# Antibody recognition of a ribonuclease H-like protein from Jeotgalibaca

The target is a ribonuclease H-like protein from Jeotgalibaca.

Target sequence: MIRVFIDGAANPKKQQSGIGAVLIDNGQQLQLSKSLTDYYDNHETELIALQYVLDYLLESNKQDELIFCHSDSKMLVDAVNKRYSRKENHMKHLNLILTSLKKFSQFYLKWVPERDNRGADQLARVALNK

Starting antibody Fv, with each chain numbered sequentially from its first residue: VH: EVQLVQSGPELKKPGASVKVSCKASGYTFTKSYLNWVRQAPGQGLEWMGWINPGKGQPTYADDFKGRFVFSLDTSVSTAYLQISSLKAEDTAVYYCERPHKESNWGQGTLVTVSS VL: DIQVTQSPSSLSASVGDRVTITCITSTDPLGFFNWYQQKPGKVPKLLISGDVFLEPGVPSRFSGSGSGTDFTLTISSLQPEDVATYYCLQLDVDQFTFGQGTKVEIK

Computed backbone of the complex, before any changes:
Amino acid sequence: MIRVFIDGAANPKKQQSGIGAVLIDNGQQLQLSKSLTDYYDNHETELIALQYVLDYLLESNKQDELIFCHSDSKMLVDAVNKRYSRKENHMKHLNLILTSLKKFSQFYLKWVPERDNRGADQLARVALNK
Amino acid sequence: EVQLVQSGPELKKPGASVKVSCKASGYTFTKSYLNWVRQAPGQGLEWMGWINPGKGQPTYADDFKGRFVFSLDTSVSTAYLQISSLKAEDTAVYYCERPHKESNWGQGTLVTVSS
Amino acid sequence: DIQVTQSPSSLSASVGDRVTITCITSTDPLGFFNWYQQKPGKVPKLLISGDVFLEPGVPSRFSGSGSGTDFTLTISSLQPEDVATYYCLQLDVDQFTFGQGTKVEIK
């Protein structure tokens, strides 16, 4: 069983984007922080943060684990649950996410308030600094 | 196509033991958890625990620790539920279930414990 | 320990009625709920996973909703084929817990 927290961050002025994640596996914490090569807005970074974690879990052969994922983005949670987003650029990222999710045995995504997602938020903001 | 095929019904006396089998096909047996679920006649579903065939590591619900043992034979893609010191209240249908987004259930195995 | 209270235990409704079934957990606001349908003599069928996720092939009249510790399965327009017992399952760290079930019948 793995508990995951994800967040994205964007700085439109500096044209910088980043993602952060906290993974908890048997009480062991893994922290992920990645600066993105291209600029993406804050909604797109939430989608990319999820895709990044899915790619990490697949490369680590964790797709058969029970995965509880949390995000403070209602847009992300709604889009994944509905398997649809009205914005074309969001739908592009969402289609990749949905394809990856087919490889997972049990993946759950739930919204949490920002106060319960501080670790992932900080990691995403660290990725923005320079 | 994913299938979970369970062993046939069992009639036992109190104090005996029973071993229920669940043979899996249509997926890589070692890559998915397997749940065990109990349903007494006319009653609701009870989660008993799971086993990870890749790790061989069982987890039991509190009420099912002791007399209930999950085991595997990975060479034949089969999971087992063994119940020792059978009691009348163990009379139930026992299901194996693959926890996947397209959940797959075995057909159930009726175990009847009667004096 | 985690307690899940499912209500009502049974209900009767007319074809076309909106039906609501609720599960409340005693702890863990980060847990998830699955919803199962079991018709008489049949194995359970997963309808909703992860609180709100409609499983493929499940009619769109079924929906899941909820937040915190209060979760709901809704049937927007009850059909004759929806006569069944419905169960929630709370998924949490190393423990799953079924609700007691809700038997749905047609008047």
């Amino acid at each position: 069983m793995i508990r995951v927290f994800i967040d994205g961050a964007a700085n439109p002025k500096k044209q910088q984007s980043g993602i952060g994640a906290v993974l908890i596996d048997n009480g062991q914490q893994l922290q992920l922080s990645k600066s993105l090569t291209d600029y993406y807005d804050n909604h797109e970074t939430e989608l990319i943060a999820l895709q990044y974690v899915l790619d990490y879990l697949l490369e680590s052969n964790k797709q058969d684990e029970l995965i509880f994922c949390h995000s403070d983005s209602k847009m992300l949670v709604d889009a994944v649950n509905k398997r649809y987003s009205r914005k074309e650029n969001h739908m592009k990222h969402l289609n990749l996410i949905l394809t990856s999710l087919k490889k997972f045995s049990q993946f759950y995504l739930k919204w949490v308030p920002e106060r319960d997602n501080r670790g992932a938020d900080q990691l995403a903001r660290v990725a923005l600094n320079k | 196509e994913v299938q979970l095929v369970q062993s046939g019904p069992e009639l036992k006396k109190p104090g005996a033991s029973v071993k229920v089998s669940c043979k899996a096909s249509g997926y890589t047996f070692t890559k998915s958890y397997l749940n065990w679920v109990r349903q007494a006649p006319g009653q609701g579903l009870e989660w008993m625990g799971w086993i990870n065939p890749g790790k061989g590591q069982p987890t039991y619900a509190d009420d099912f620790k002791g007399r209930f043992v999950f085991s595997l034979d990975t060479s034949v893609s089969t999971a087992y539920l063994q119940i020792s010191s059978l009691k009348a209240e163990d009379t139930a249908v026992y299901y194996c279930e693959r926890p996947h987004k397209e959940s797959n259930w075995g057909q159930g195995t009726l175990v009847t414990v009667s004096s | 320990d985690i307690q899940v209270t499912q209500s009502p235990s049974s209900l009767s409704a007319s074809v076309g009625d909106r039906v609501t079934i609720t599960c409340i957990t005693s702890t863990d606001p980060l847990g998830f709920f699955n919803w199962y349908q079991q018709k008489p003599g049949k194995v359970p069928k997963l309808l909703i996973s992860g609180d709100v996720f409609l499983e493929p092939g499940v009619p769109s009249r079924f929906s899941g909703s909820g937040s915190g510790t209060d979760f709901t399965l809704t049937i927007s327009s009850l059909q004759p084929e929806d006569v069944a017992t419905y169960y929630c399952l709370q998924l949490d760290v190393d423990q799953f817990t079924f609700g007691q079930g809700t038997k749905v019948e047609i008047k």

Every structure and every effect described here is computed by a structural model, not measured: a plausible prediction that still awaits an experiment.

## VL G31D + VL N34R

This design joins two CDR-L1 mutations, G31D and N34R, and ranks far worse than the starting design, which remains the running best. In the starting design, VL G31 forms a backbone hydrogen bond to the target's K110, and the side chain of VL N34 hydrogen-bonds to the target's Y108, both on strands. With the mutations, the model finds no reliable placement on the target, so the new contacts cannot be read. Both replacements are larger and charged, and a probable difficulty is fitting them where a small residue sat. The pair does not show which mutation matters more.

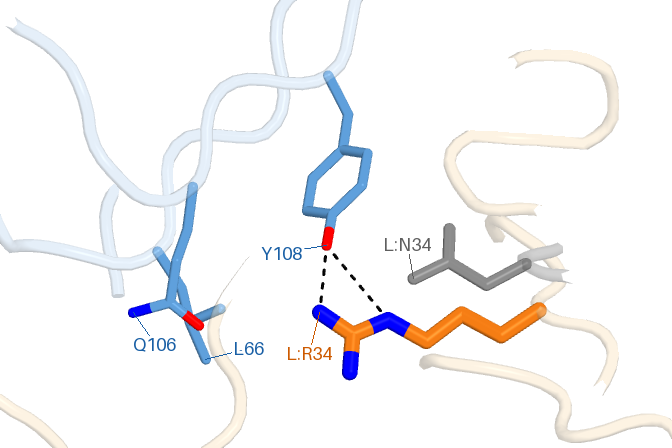
VL N34R, with the old side chain in gray, the new one in orange and the target's L66, Q106 and Y108 in blue. Only one of the repeated predictions is pictured each time, with dashes for its possible hydrogen bonds; a bond that most other predictions lack is treated as absent in the text.

## VL S49Y + VL L91S

S49Y changes a framework residue of VL and L91S a CDR-L3 residue; together they are predicted to be very harmful, and the starting design is kept. VL S49 only grazes the target's Y108. VL L91 lies lightly against the target's L66, F68 and Y108, a largely greasy group. The model cannot settle the altered antibody on the target. Serine offers much less hydrophobic surface than leucine, which may contribute, but the added bulk of tyrosine at position 49 is not tested separately.

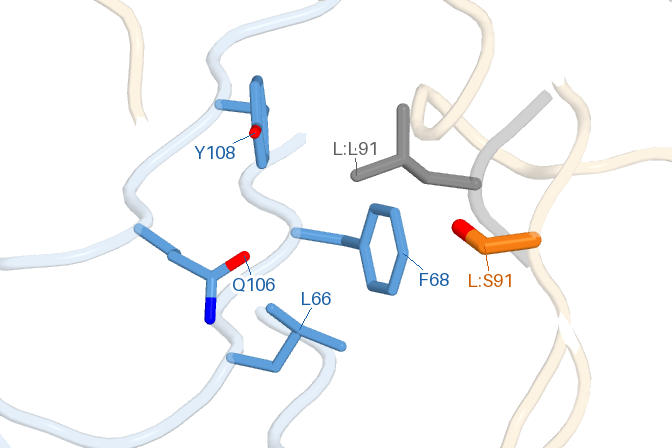
VL L91S beside the target's L66, F68, Q106 and Y108.

## VL V93D + VL F96I

Two CDR-L3 mutations, V93D and F96I, give a design that ranks worse than the running best, so neither is carried forward. In the parent, VL V93 rests against the target's M1 and R3, while the ring of VL F96 covers the target's L66. The variant's binding position is uncertain. Aspartate could in principle attract R3, so charge alone does not account for the drop; the loss of hydrophobic surface at both positions is a more likely factor.

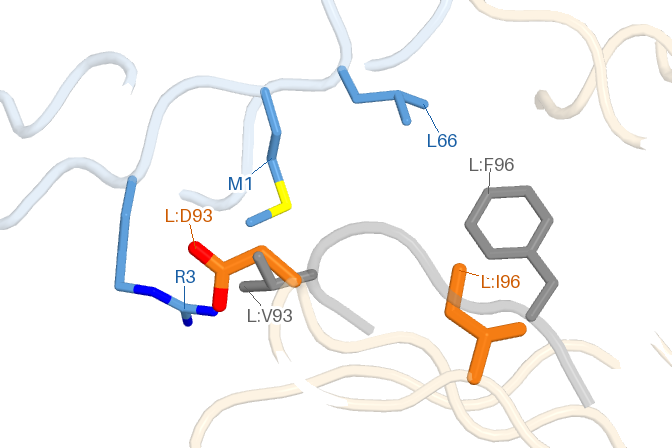
VL V93D and VL F96I, with the target's M1, R3 and L66.

## VH Y33Q + VL L91F

With Y33Q in CDR-H1 and L91F in CDR-L3, the design is predicted to bind far more weakly, and the running best is unchanged. VH Y33 hydrogen-bonds through its side chain to the target's E65, in a loop. VL L91 makes its light contact with L66, F68 and Y108. No dependable arrangement emerges for the variant. Glutamine can still hydrogen-bond but has no aromatic ring, so the missing ring is one possible cause; the larger side chain at VL 91 is another, and the two are not separated.

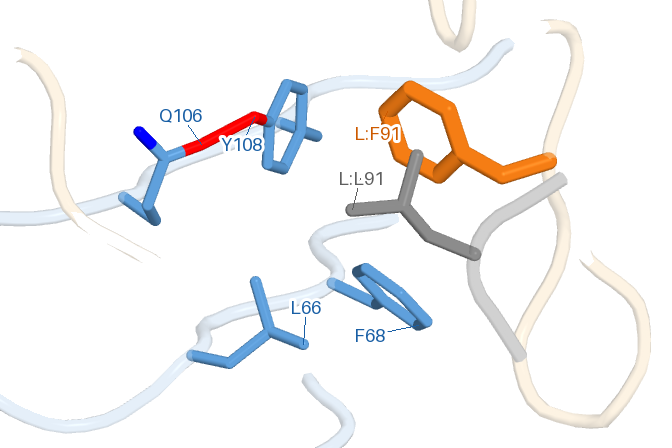
VL L91F near the target's L66, F68, Q106 and Y108.

## VL V52A + VL P56L

The CDR-L2 mutations V52A and P56L are predicted to be harmless together: the design ranks about level with the running best, which stays in place. VL V52 sits against the target's helical N81, and alanine keeps only a trace of that contact. VL P56 has no steady partner, whereas leucine lies along the target's R83. Nearby, VL F53 also gains contact with the target's V80. Small losses and gains may simply offset each other.

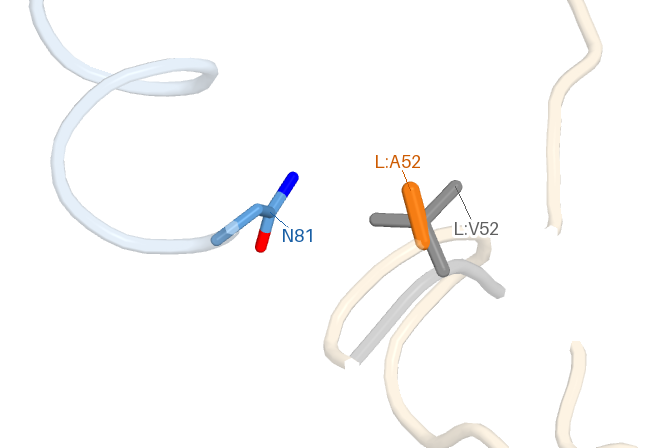
VL V52A and the target's N81.

## VH K101M + VL L91Q

K101M in CDR-H3 and L91Q in CDR-L3 make a design that ranks far lower, and the starting design is retained. The side chain of VH K101 hydrogen-bonds to the backbone of the target's K102, and its own backbone pairs with that of the target's S105. The modelled complex loses its definition once both mutations are present. Methionine is similar in length to lysine but uncharged and a poor hydrogen-bonding partner, which could explain part of the fall. Glutamine also puts a polar group where VL L91 was greasy.

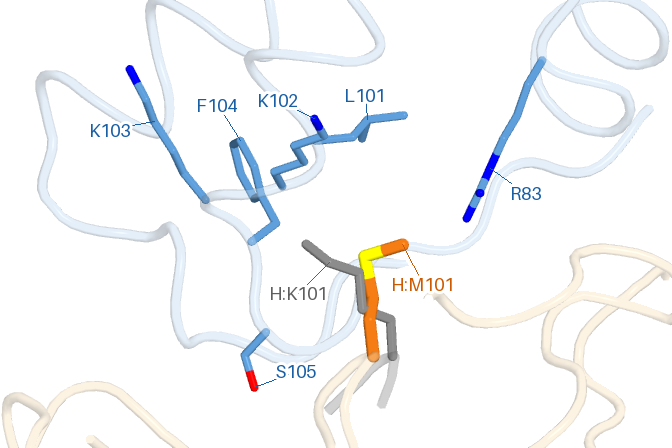
VH K101M, with the target's R83, L101, K102, K103, F104 and S105.

## VL L30S + VL F53D

Pairing L30S in CDR-L1 with F53D in CDR-L2 is predicted to be very harmful, leaving the running best as it was. VL L30 both forms a backbone hydrogen bond to the target's R3 and rests its side chain on R3 and H70. VL F53 lies against the target's R83. The model gives no trustworthy pose for the pair. Aspartate would carry a charge opposite to R83, so repulsion there is not an obvious explanation; less hydrophobic cover at both sites is a likelier one.

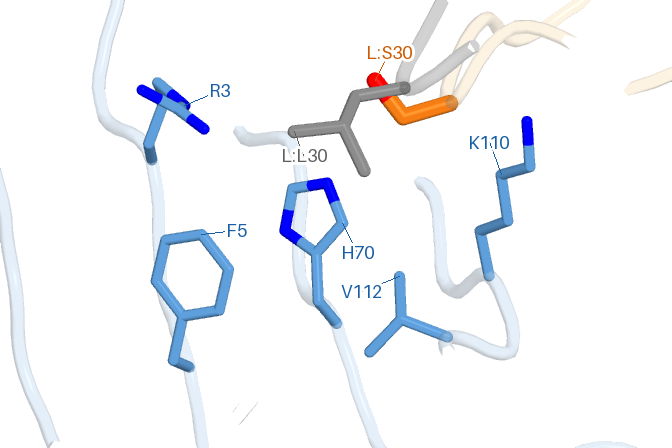
VL L30S among the target's R3, F5, H70, K110 and V112.

## VH S32K + VL V93L

S32K in CDR-H1 and V93L in CDR-L3 yield a design that ranks worse, and it is set aside. VH S32 has slight contact with the target's D64 and S105; VL V93 rests on M1 and R3. How the variant would sit on the target remains unclear. Lysine could suit the negative D64, and leucine is as greasy as valine, so polarity offers no simple account. Both new side chains are larger, and crowding is a reasonable suspicion.

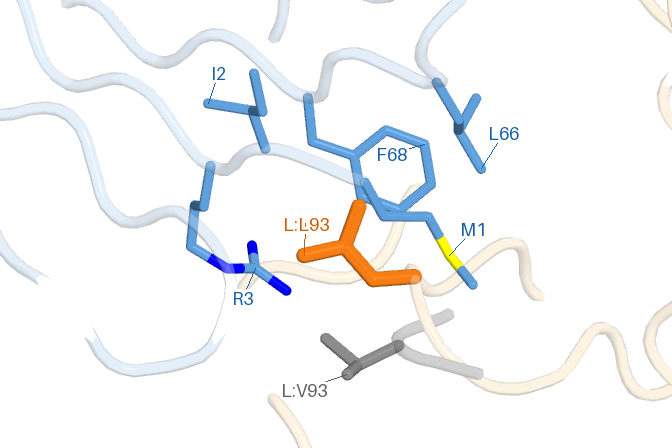
VL V93L with the target's M1, I2, R3, L66 and F68.

## VH E102N + VL V52T

E102N in CDR-H3 and V52T in CDR-L2 leave the ranking essentially unchanged, and the starting design is still carried forward. VH E102 has no steady contact with the target, and asparagine finds none either. At VL 52, threonine keeps only a faint touch on N81, much as alanine did. VH K101 now comes near the target's R83, a like-charged neighbor. The result suggests that valine's contact with N81 contributes little by itself.

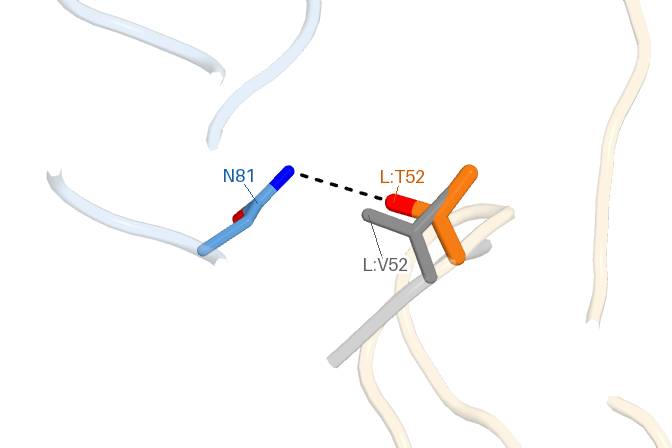
VL V52T and the target's N81.

## VL F32W + VL G50M

F32W in CDR-L1 and G50M in CDR-L2 produce a design predicted to bind far more weakly; the running best holds. VL F32 has broad contact with the target's strands, lying against F68, H70, Y108, L109 and K110. VL G50 only brushes Y108. The variant has no well-defined position on the target. Tryptophan remains aromatic, so the problem is probably not a lost ring but added size, at one position or both.

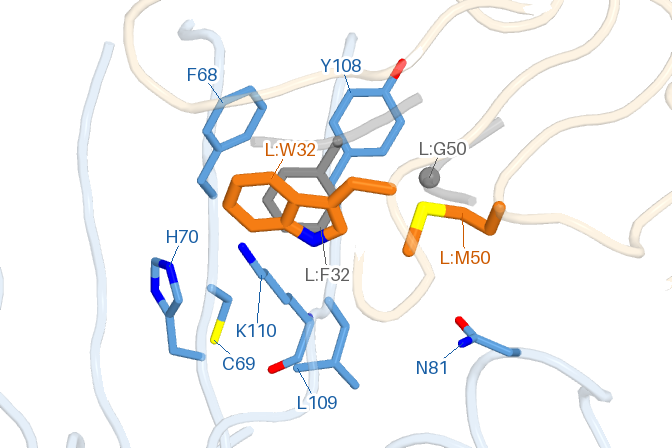
VL F32W and VL G50M, with the target's F68, C69, H70, N81, Y108, L109 and K110.

## VH K101D + VL G50L

Here K101D in CDR-H3 accompanies G50L in CDR-L2, and the design ranks far worse than the unchanged running best. VH K101 again starts with its side-chain hydrogen bond to the backbone of K102 and its backbone pairing with S105. VL G50 starts with its slight touch on Y108. The variant's contacts cannot be assigned with confidence. Aspartate is shorter than lysine and reverses its charge, a plausible handicap, although the larger residue at VL 50 may share the blame.

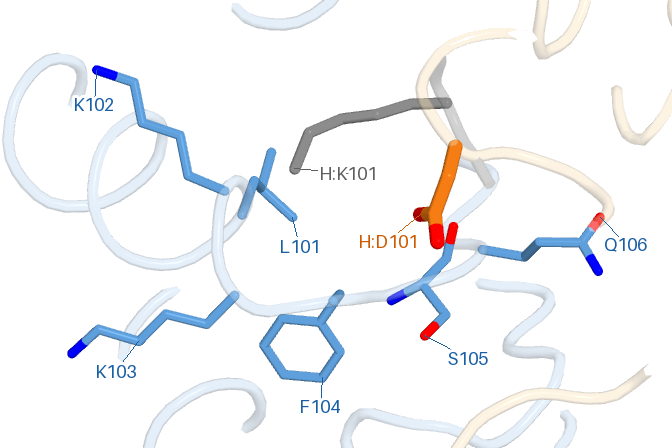
VH K101D laid onto the earlier design's pose, with the target's L101, K102, K103, F104, S105 and Q106.

## VL D51V + VL F53Y

The CDR-L2 mutations D51V and F53Y are together predicted to be very harmful, so the starting design again goes forward. VL D51 forms a salt bridge with the target's K110, and VL F53 rests against R83. The model does not find a convincing complex for the variant. Valine has no charge with which to hold K110, a likely part of the loss. Tyrosine keeps the ring of phenylalanine and adds a hydroxyl group; its separate effect is unknown.

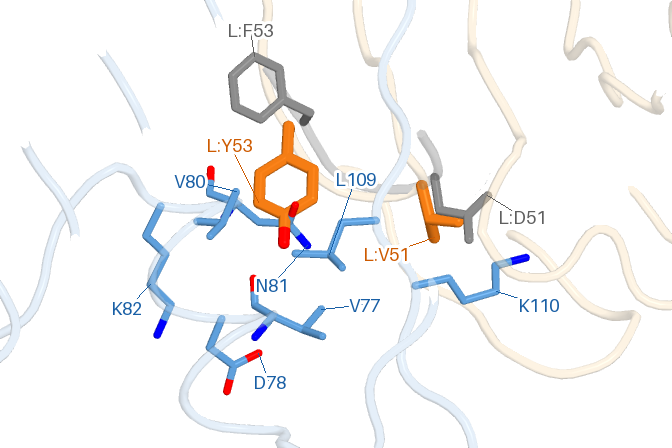
VL F53Y and VL D51V laid onto the earlier design's pose, with the target's V77, D78, V80, N81, K82, L109 and K110.

## VH N52F + VH P99M

N52F in CDR-H2 and P99M in CDR-H3 give a design that ranks better and becomes the running best. VH N52 had no steady contact, while F52 lies against the target's D64. VH M99 keeps the backbone hydrogen bond that P99 made to the target's Q106 and adds side-chain contact with L66. VH Y33 also rests on E65, VH K101 reaches the backbone of F104, and VL L30 gains a backbone hydrogen bond to H70; VL F53 gives up R83. Extra hydrophobic surface probably helps, but the gain belongs to the pair.

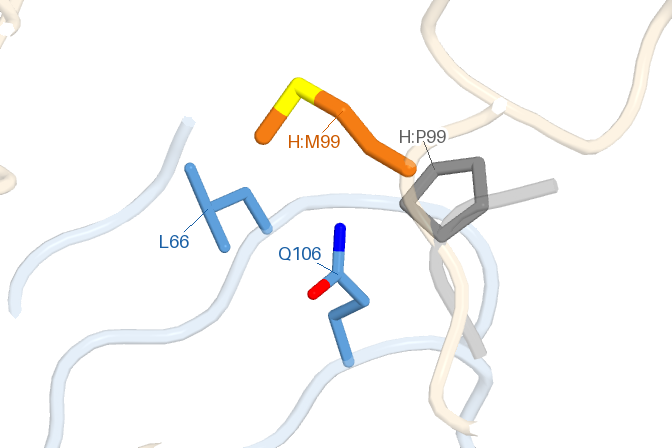
VH P99M and the target's L66 and Q106.

## VH K31R + VL F96L

Built on the new running best, K31R in CDR-H1 and F96L in CDR-L3 make a design that ranks worse and is not kept. VH R31 stays against D64 and adds a salt bridge to it, plus a backbone hydrogen bond to S105. VL F96, which rested on M1 and L66, is replaced by a leucine with no steady contact. VH Y33 also loses L66, and VL L30 its bond to H70. The lost aromatic contact may outweigh the gain in charge pairing.

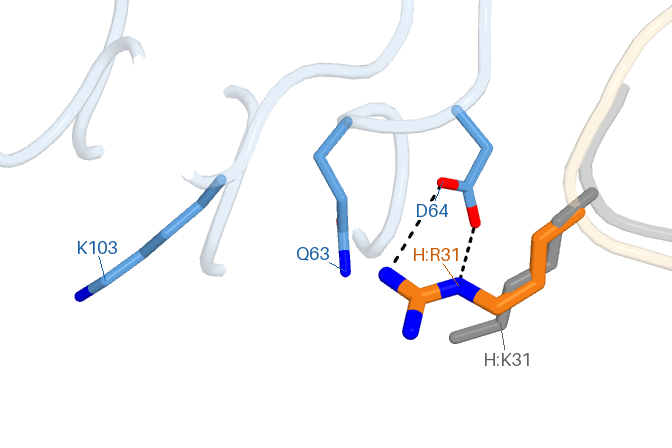
VH K31R with the target's Q63, D64 and K103.

## VL F33M + VL F53I

F33M in CDR-L1 and F53I in CDR-L2 are predicted to be helpful together, and this design becomes the running best. VL position 33 has no steady target contact before or after. VL F53, which now rests on N81, gives way to an isoleucine that does the same. The backbone hydrogen bond from VH M99 to Q106 is no longer seen. Isoleucine evidently preserves the greasy contact, but the listed contacts do not explain the improvement.

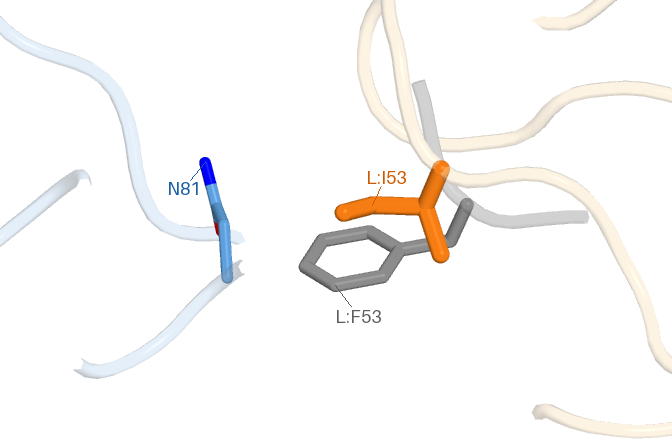
VL F53I and the target's N81.

## VH P58T + VL E55Q

P58T in CDR-H2 and E55Q in CDR-L2 give a design that ranks better and replaces the running best. Neither position has a steady target contact, with the old residue or the new. The one noted change is a loss: VL L91 no longer rests on F68. The contacts therefore offer no reason for the gain, and the two mutations cannot be ranked against each other.

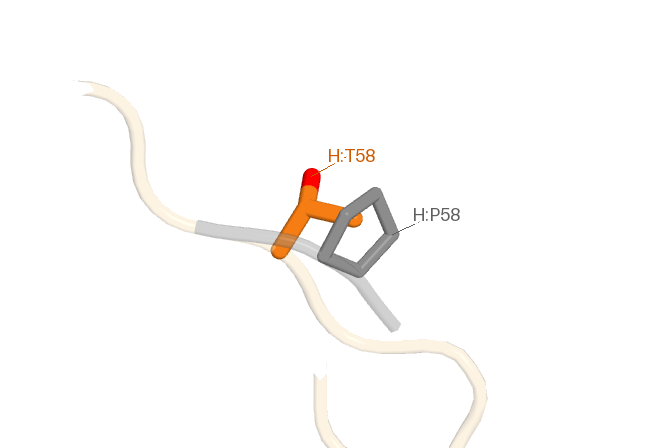
VH P58T, with no target residue close enough to be drawn.

## VH Y33D + VL P29R

On that background, Y33D in CDR-H1 and P29R in CDR-L1 are predicted to bind far more weakly, and the running best stands. VH Y33 hydrogen-bonds to E65 and to the backbone of M1 while resting on E65 and L66; D33 has no steady contact. VL R29 gains a salt bridge with the target's D116 but lies near the like-charged R115. VH W50 loses M1 and VL V93 loses R3. Replacing a large aromatic with a small negative residue near E65 is a likely reason for the fall.

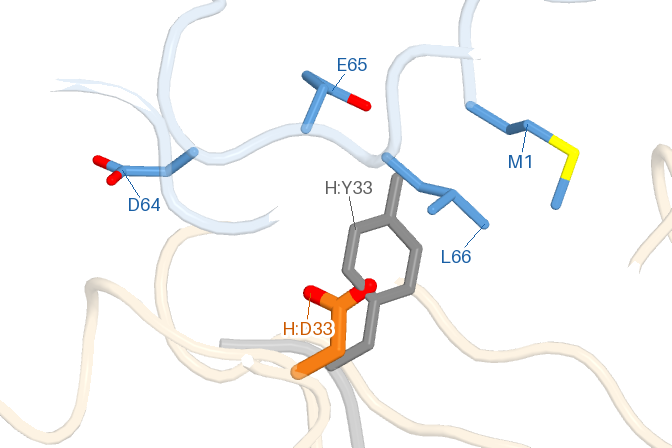
VH Y33D with the target's M1, D64, E65 and L66.

## The final design

The best design overall carries VH N52F, P58T and P99M with VL F33M, F53I and E55Q. It ranks far better than the starting design, and its modelled interface is well defined.

Final design: VH: EVQLVQSGPELKKPGASVKVSCKASGYTFTKSYLNWVRQAPGQGLEWMGWIFPGKGQTTYADDFKGRFVFSLDTSVSTAYLQISSLKAEDTAVYYCERMHKESNWGQGTLVTVSS VL: DIQVTQSPSSLSASVGDRVTITCITSTDPLGFMNWYQQKPGKVPKLLISGDVILQPGVPSRFSGSGSGTDFTLTISSLQPEDVATYYCLQLDVDQFTFGQGTKVEIK

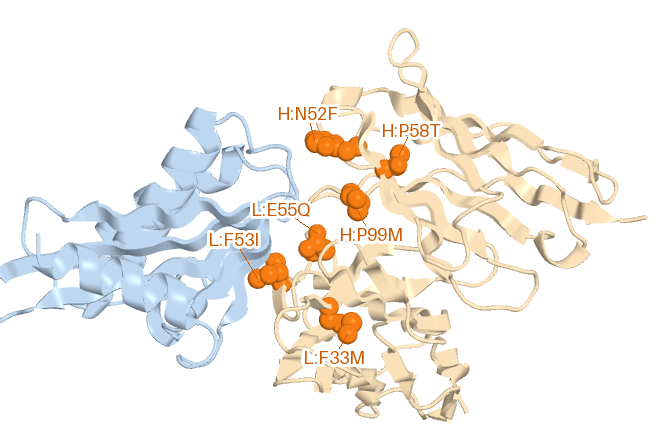
The whole final complex, with the target pale blue, the binder pale orange and the side chains that differ from the start shown as orange spheres.

## What this target wants from a binder

The predictions favor an antibody that combines greasy contacts with a few well-placed polar ones. On VH, position 33 wants tyrosine, which can hydrogen-bond to E65 and also cover L66; glutamine and aspartate both appear in far weaker designs. Position 101 favors lysine, whose side chain reaches the backbone of K102 and F104, over methionine or aspartate. Phenylalanine at 52 and methionine at 99 are favored as a pair, adding contact with D64 and L66. Lysine at 31 already serves D64, and arginine's fuller contacts there did not rescue its design.

On VL, phenylalanine at 32 spreads over the strand residues from F68 to K110, and tryptophan is not favored in the one pair that tried it. Leucine at 30 and 91, valine at 93 and phenylalanine at 96 are the safer choices. Aspartate at 51 answers K110; aspartate at 92 pairs with R3 but was never varied. Position 53 accepts isoleucine against N81, while position 52 tolerates smaller residues.

The predictions advise against bulk at VL G50, and against giving up the charge at VL D51 or the aromatic ring at VL F96. These cautions keep some doubt, because every mutation was tested with a partner. The gains at VH 58 and VL 33 and 55 are also shared, and come without a contact to explain them: a favorable mutation need not touch the target.